# Nanobody substitutions against a phage tail assembly protein

The target was a phage tail assembly protein from Bacillales.

Target sequence: MTENKNIFKLSKSVNFDGKEYTELTLAFGELTGSDILAAEAQYLGTGGQPTVLETSKRFQAITAAKVAKVPVELIYQLSAKDFSKITMQVQNFLLA

Starting nanobody, numbered sequentially rather than by an antibody scheme: EVQLVESGGGLVQAGGSLRLSCVASGITISNAYMAWYRQPPGNERDWVATIYGDDKFYADSVKGRFTVSRDNAKNTLYLQMNSLEPEDTATYYCWDEGRGIWGQGTLVTVSS

Structure prediction before any mutation:
Amino acid sequence: MTENKNIFKLSKSVNFDGKEYTELTLAFGELTGSDILAAEAQYLGTGGQPTVLETSKRFQAITAAKVAKVPVELIYQLSAKDFSKITMQVQNFLLA
Amino acid sequence: EVQLVESGGGLVQAGGSLRLSCVASGITISNAYMAWYRQPPGNERDWVATIYGDDKFYADSVKGRFTVSRDNAKNTLYLQMNSLEPEDTATYYCWDEGRGIWGQGTLVTVSS
Repeated sequence: MTENKNIFKLSKSVNFDGKEYTELTLAFGELTGSDILAAEAQYLGTGGQPTVLETSKRFQAITAAKVAKVPVELIYQLSAKDFSKITMQVQNFLLA
Repeated sequence: EVQLVESGGGLVQAGGSLRLSCVASGITISNAYMAWYRQPPGNERDWVATIYGDDKFYADSVKGRFTVSRDNAKNTLYLQMNSLEPEDTATYYCWDEGRGIWGQGTLVTVSS
């Protein structure tokens, strides 16, 4: 049950709201269609434009935040390298 | 039907305080990942604060002035806003991460 989690180690730690993050736990196995619809609602409600969501970096970041159970603003503060890697994991999960 | 209804907005002088409420119906928010966002006139919604269980997160612009909290018995999310500034003027929205639901918003106007 608890073994379906993916540990994403950050190459550069992030200080967010006074806490240091060196890794994120990505619970992809817990995602449902309802979670994807919630990510879409967040994307659209925060200024996202209609598009092919599965390839949108902003949508992918929102989805990453959902599986990691952190505010998406933490995902936006990742290094460009870590951000690119984590959003690519989301894209691969959604399109595989 | 699931609904989030914000209240407690209004006109307040700079330096003042307001407490916003978000009453949830059709869902239980006791363990929900909940957040407050705000939309200044003519702008996008910006993140303000998040609560998940006992964890609380704040945007830098409100840290130390705003406090997010939850009353599980009343199924209500709160935002206590102190030391308000004109830059805090916005429509404030409640967000339920688990259900993907926005509230309708409550307007806060801070005059100088």

Nothing was tested at the bench; all structures and effects on binding were model predictions.

## 1. Phe57Tyr and Trp95Phe

In silico, the Phe57Tyr/Trp95Phe variant's affinity improved over the starting nanobody. In CDR2, Tyr57 lay against target Phe16 and Pro71, as phenylalanine had. In CDR3, the smaller Phe95 kept tryptophan's contact with target Gln42 but no longer reached Ala41. Binder Glu44 left target Gly47, and binder Glu97 lost its salt bridge to target Lys66. These losses did not explain the gain. The design became the parent sequence.

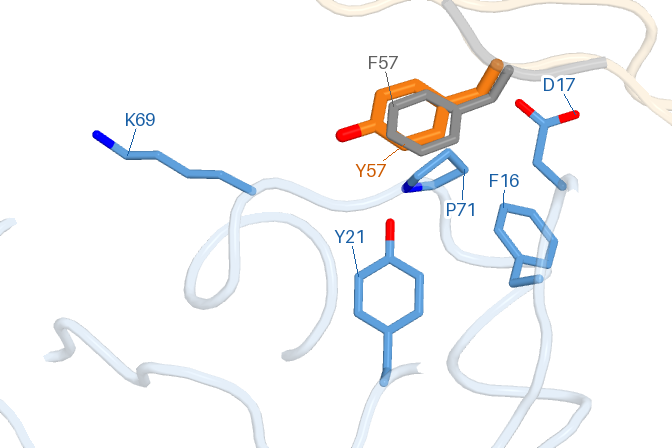
Phe57Tyr near target Phe16 and Pro71, with the old side chain gray, the new one orange and target residues blue. The close-ups each come from a single predicted structure, whose polar contacts are dashed; the text goes by what most predictions agree on, which may be fewer bonds.

## 2. Tyr57Pro and Gly100Arg

Under Tyr57Pro and Gly100Arg, predicted affinity moved sharply downward from the parent's. The model could not place the nanobody reliably. Proline removed the aromatic ring from target Phe16 and Pro71 and restricted the backbone, while arginine added bulk and charge where CDR3 had grazed target Ala38 and Ala41. Either could have been responsible.

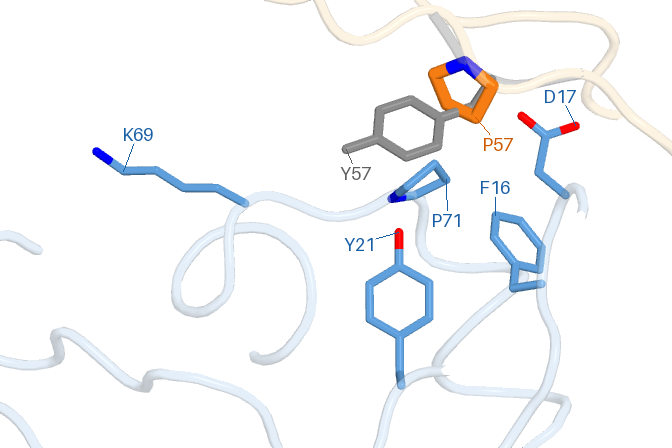
Tyr57Pro, overlaid on the earlier pose, near target Phe16 and Pro71.

## 3. Tyr57Ile

Swapped into the parent sequence, Tyr57Ile severely impaired predicted binding. No dependable complex emerged. Isoleucine is hydrophobic, but its branched shape probably could not cover target Phe16 and Pro71 as a flat ring did.

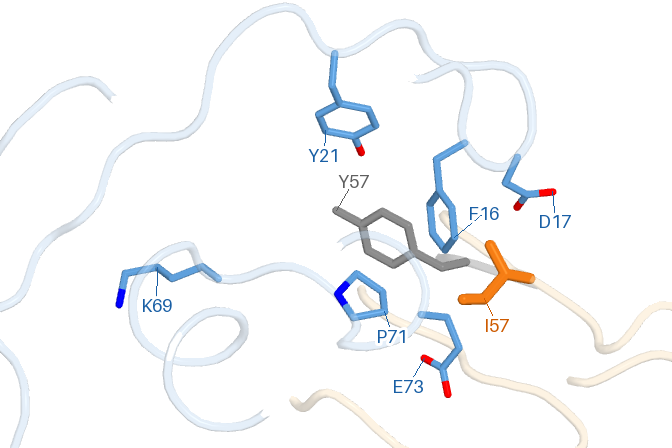
Tyr57Ile near target Phe16, Pro71 and Glu73.

## 4. Tyr57Phe

Modelled engagement of the target by the Tyr57Phe variant intensified. Both rings rested on target Phe16 and Pro71, so tyrosine's hydroxyl may simply have been an unrewarded polar group at a nonpolar patch. This design became the parent sequence. It differed from the start only by Trp95Phe, which could now be credited with the earlier gain.

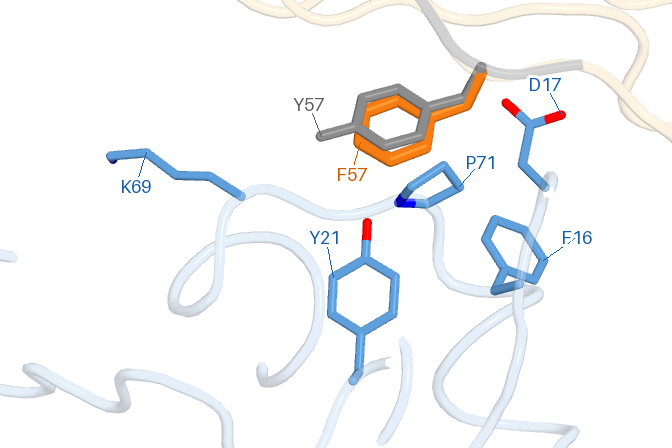
Tyr57Phe near target Phe16, Tyr21 and Pro71.

## 5. Tyr52Val and Glu97Ser

For Tyr52Val with Glu97Ser, the model expected binding to fall steeply. The nanobody's position became uncertain. In the parent, CDR2 Tyr52 had touched target Lys69 and Val70 and hydrogen-bonded to the Val70 backbone, a bond valine's side chain cannot make. Binder Glu97 had bonded to target Lys66 through its backbone, which serine could in principle also do. Their separate effects remained unknown.

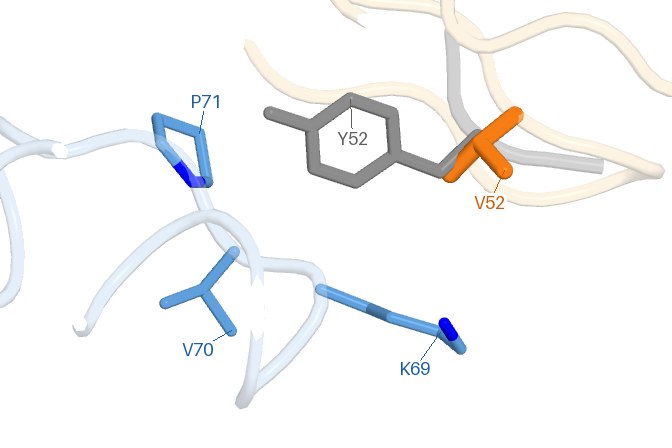
Tyr52Val, overlaid on the earlier pose, near target Lys69 and Val70.

## 6. Tyr58Trp

When Tyr58Trp was introduced, the predicted complex was weaker. This CDR2 position hydrogen-bonded to target Asp17 through its own backbone both before and after, and the larger ring found no new partner. Binder Glu97 even regained its salt bridge to target Lys66, so the contacts left the decline unexplained.

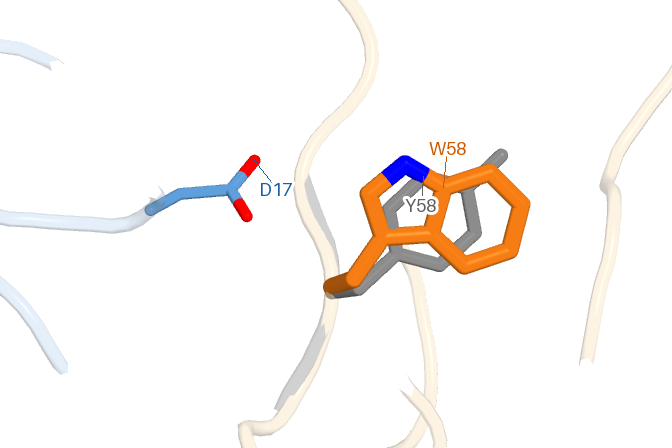
Tyr58Trp beside target Asp17.

## 7. Phe57Ala and Phe95Trp

In silico, the Phe57Ala/Phe95Trp variant's affinity declined greatly relative to the parent sequence. No trustworthy arrangement was found. Trp95 had been accommodated beside target Gln42 in the starting nanobody, from which this design differed only by Ala57. That pointed to alanine, whose methyl group was presumably too small to cover target Phe16 and Pro71.

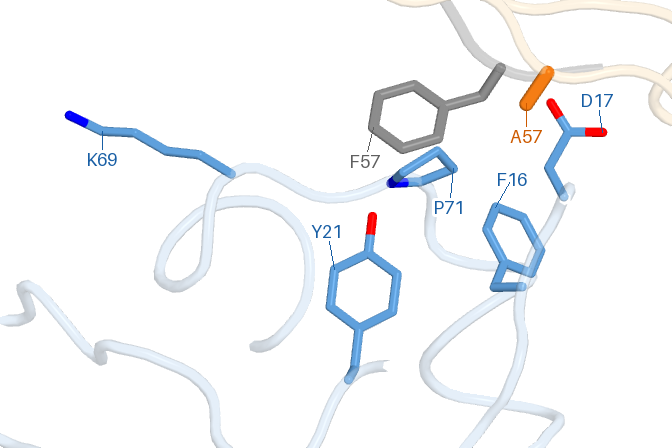
Phe57Ala near target Phe16 and Pro71.

## 8. Tyr33Trp and Gly98Asp

Under Tyr33Trp and Gly98Asp, computed affinity moved strongly upward. In CDR1, Tyr33 had leaned on target Lys69, and the broader Trp33 covered Val70 as well. In CDR3, Gly98 had only skimmed target Asp35 and Ala38, whereas Asp98 sat against Ala38 and formed a salt bridge with Lys66.

The nanobody also shifted. Its framework Tyr37 left target Gln42 and Thr46 to hydrogen-bond with Glu73. Binder Thr50 reached target Pro71, binder Phe95 reached target Thr46, and binder Tyr52 withdrew from target Lys69. Wider nonpolar coverage and the new charge pair both plausibly helped, but neither substitution was tested alone. Both entered the parent sequence.

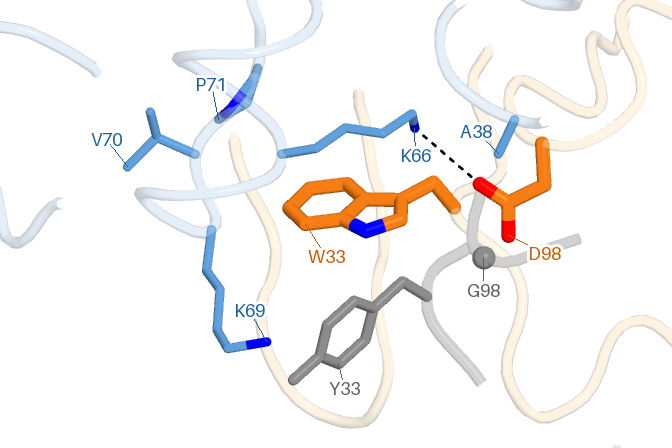
Tyr33Trp and Gly98Asp with target Ala38, Lys66, Lys69 and Val70.

## 9. Lys56Leu

Swapped into the parent sequence, Lys56Leu did not appreciably alter predicted binding. Lysine and leucine alike made only glancing contact with target Asp17, suggesting that this CDR2 position was too peripheral for its charge to matter. The parent kept Lys56.

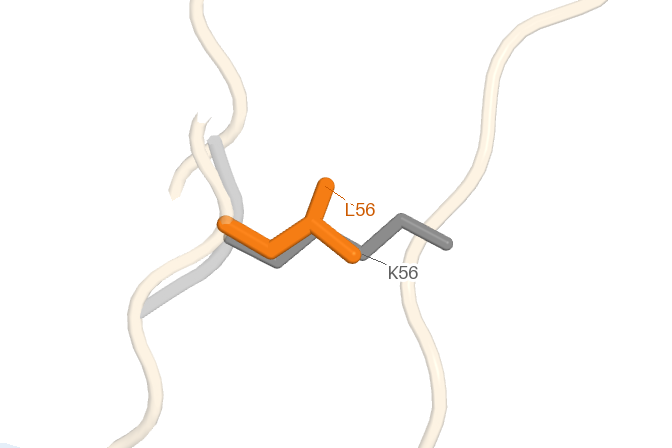
Lys56Leu, with no target residue near enough to be drawn.

## 10. Phe57Leu

Predicted engagement of the target by the Phe57Leu variant waned drastically. The model settled on no credible binding mode. Like isoleucine, leucine offered hydrophobicity without a ring, strengthening the inference that target Phe16 and Pro71 favored a flat aromatic face.

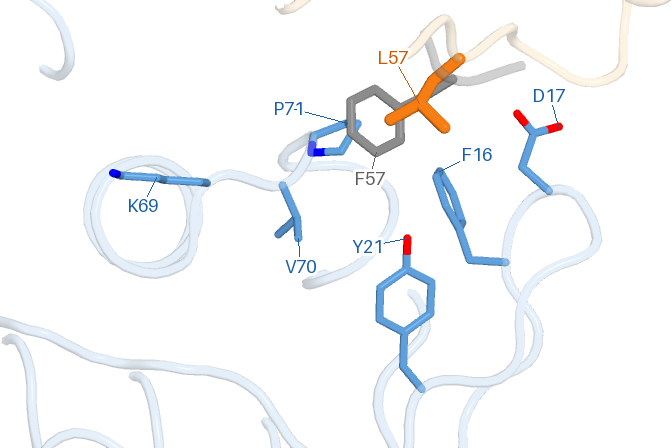
Phe57Leu near target Phe16, Val70 and Pro71.

## 11. Glu97Arg

For Glu97Arg, the model expected binding to fall a long way. The parent's Glu97 had rested against target Gln42, but the variant could not be positioned with confidence. A long, positive side chain near target Lys66 may have been repelled, or may have competed with it for binder Asp98.

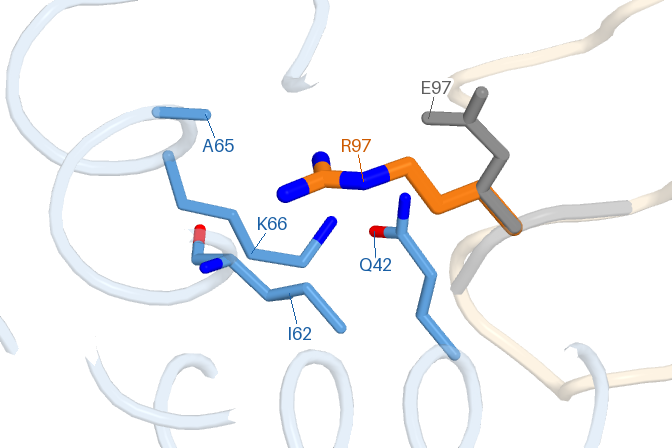
Glu97Arg, overlaid on the earlier pose, near target Gln42 and Lys66.

## 12. Trp33Tyr and Glu97Asp

When Trp33Tyr and Glu97Asp were introduced, the modelled complex was much weaker. Tyr33 kept the contacts with target Lys69 and Val70 and added a hydrogen bond to the Val70 backbone. Asp97 exchanged glutamate's contact with target Gln42 for a salt bridge and a backbone hydrogen bond to Lys66.

However, the nanobody moved. Its Tyr37 returned from target Glu73 to Gln42 and Thr46, and its Trp102 bonded to the target's Ala41 backbone. Binder Thr50 lost target Pro71, and binder Phe95 lost target Thr46. The parent's overall seating apparently mattered more than the added polar bonds.

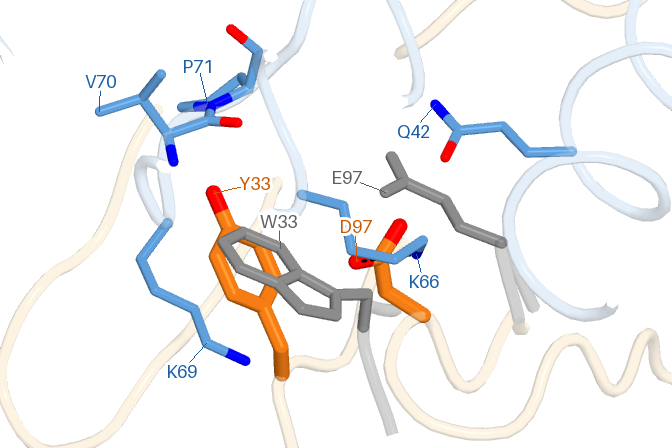
Trp33Tyr and Glu97Asp with target Gln42, Lys66, Lys69 and Val70.

## 13. Tyr58Lys and Phe95Ile

In silico, the Tyr58Lys/Phe95Ile variant's affinity declined far below the parent's. Lys58 formed a salt bridge with target Asp17 in place of the old backbone hydrogen bond, but framework Lys63 lost its own bridge there, so the charge pair had merely changed hands. Phe95 had lain on Gly45 and Thr46 of a target helix, whereas Ile95 scarcely reached Thr46. Both changes could have contributed.

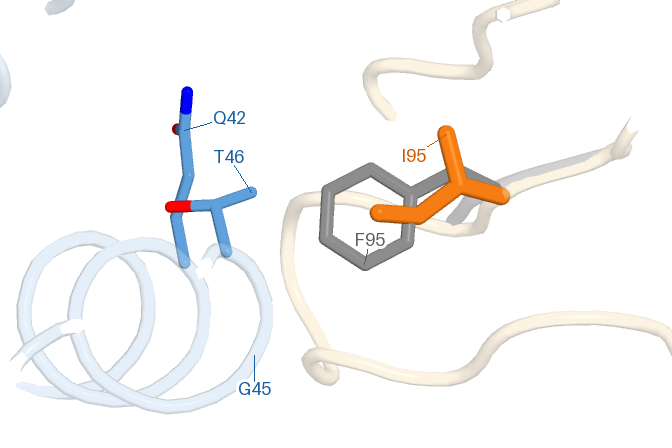
Phe95Ile near target Gln42, Gly45 and Thr46.

## 14. Glu97Tyr and Gly100Thr

Under Glu97Tyr and Gly100Thr, expected affinity moved far downward. The predicted placement became unreliable. Tyrosine put a bulky, neutral ring where glutamate had met target Gln42, and threonine added a branched side chain where glycine had brushed target Ala41 and Gly45. Either might have crowded CDR3 against that helix.

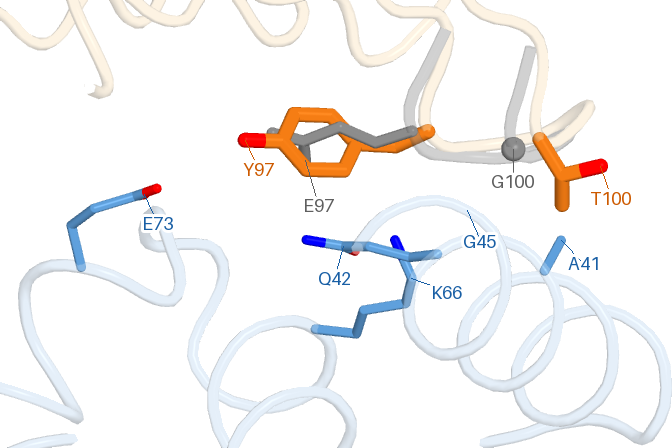
Glu97Tyr and Gly100Thr, overlaid on the earlier pose, near target Ala41, Gln42 and Gly45.

## 15. Phe95Leu and Asp98Leu

Swapped into the parent sequence, Phe95Leu and Asp98Leu badly impaired predicted binding. Leu95 touched target Gln42 instead of Gly45 and Thr46. Leu98 could form no salt bridge and only grazed target Lys66 and Ala38. Binder Tyr37 again traded target Glu73 for Gln42 and Thr46, and binder Tyr52 returned to target Lys69. The nanobody's Trp33 and Thr50 lost target Val70 and Pro71, respectively. Removing the ring and the charge together seemed to undo the parent's fit.

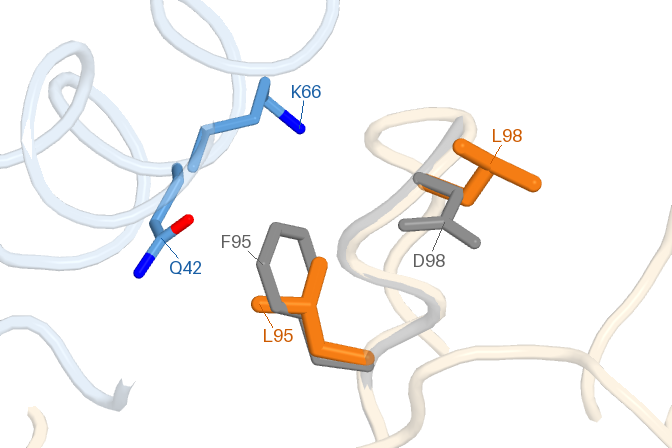
Phe95Leu and Asp98Leu near target Gln42 and Lys66, with the old binder overlaid on the new pose.

## 16. Phe57Asn

Computed engagement of the target by the Phe57Asn variant waned greatly. Asn57 still touched target Phe16 and Pro71 and also reached Asp17, but the nanobody shifted. Its Trp33 met target Lys66, its Tyr37 swung from target Glu73 to Gln42 and Thr46, and its Phe95 and Lys63 lost their packing against target Thr46 and Asp17, respectively. A small polar amide was probably a poor replacement for the ring, even with the same neighbors.

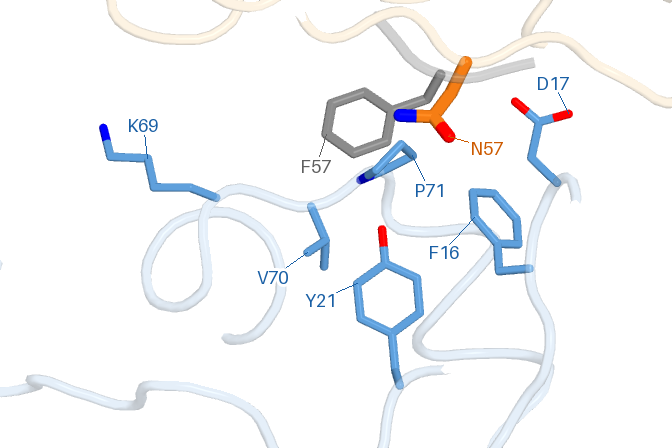
Phe57Asn near target Phe16, Asp17 and Pro71.

## 17. Tyr52Glu and Phe95Trp

For Tyr52Glu with Phe95Trp, the model expected binding to fall heavily. It produced no convincing complex. Binder Tyr52 had made no lasting target contact in this parent, so no lost interaction explained a cost there. Trp95, already less favored than phenylalanine, may have been too large against target Gly45 and Thr46, though the new charge could also have interfered.

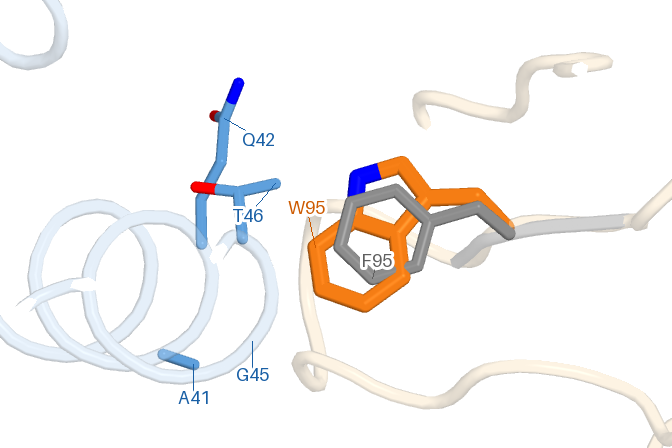
Phe95Trp, overlaid on the earlier pose, near target Gly45 and Thr46.

## 18. Phe57Gly and Gly100Glu

When Phe57Gly and Gly100Glu were introduced, the predicted complex was far weaker. Its geometry could not be established. Glycine left no side chain to cover target Phe16 and Pro71, while glutamate brought bulk and charge beside target Ala41 and Gly45. Earlier results suggested that losing the ring could have sufficed.

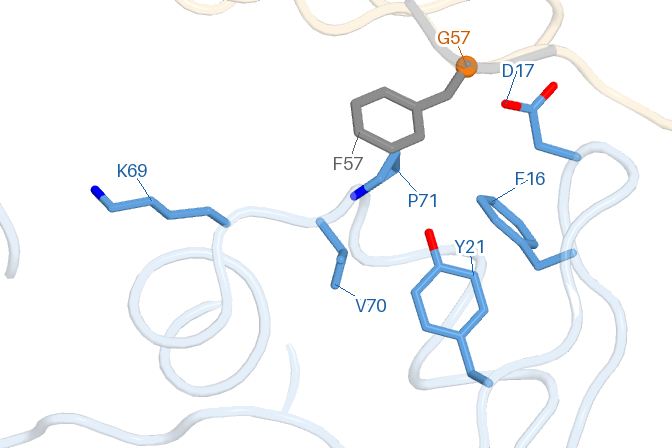
Phe57Gly, overlaid on the earlier pose, near target Phe16 and Pro71.

## The resulting nanobody and the target's preferences

Design 8 was the best overall. It carried Tyr33Trp, Trp95Phe and Gly98Asp, had a confidently modelled interface and was predicted to bind far better than the start.

Final sequence: EVQLVESGGGLVQAGGSLRLSCVASGITISNAWMAWYRQPPGNERDWVATIYGDDKFYADSVKGRFTVSRDNAKNTLYLQMNSLEPEDTATYYCFDEDRGIWGQGTLVTVSS

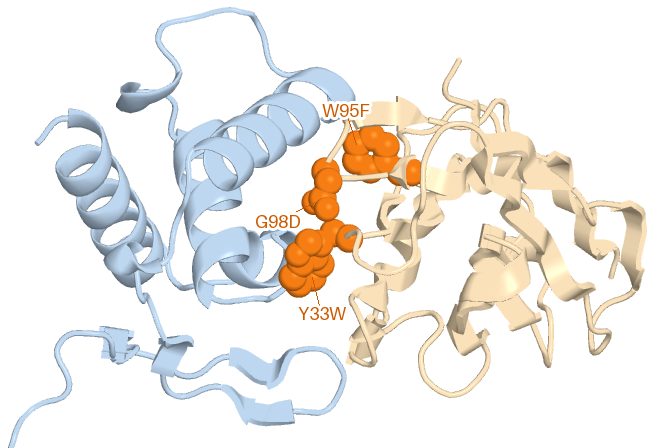
The final complex, with the target pale blue, the nanobody pale orange and the side chains that differ from the start as orange spheres.

The predictions favored an aromatic ring at binder position 57, preferably phenylalanine, covering target Phe16 and Pro71 alongside framework Trp47. They favored phenylalanine over tryptophan at binder position 95, which finally rested on target Gly45 and Thr46. As a pair, they favored a broad Trp33 over target Lys69 and Val70 and an acidic Asp98 facing target Lys66.

The preferred pose also joined binder Tyr37 to target Glu73, binder Thr50 to target Pro71, binder Glu97 to target Gln42, and binder Trp102 to the target's Gly45 backbone. Target Asp17 was held by the nanobody's Lys63 and the backbone of its Tyr58.

The predictions argued against aliphatic or small polar residues at binder position 57, arginine at 97 and tryptophan at 58. More tentatively, they discouraged aliphatic residues at 95 and replacing Tyr52 or Gly100, since those substitutions were only tried in pairs. They also disfavored designs that gained polar bonds while giving up the preferred pose.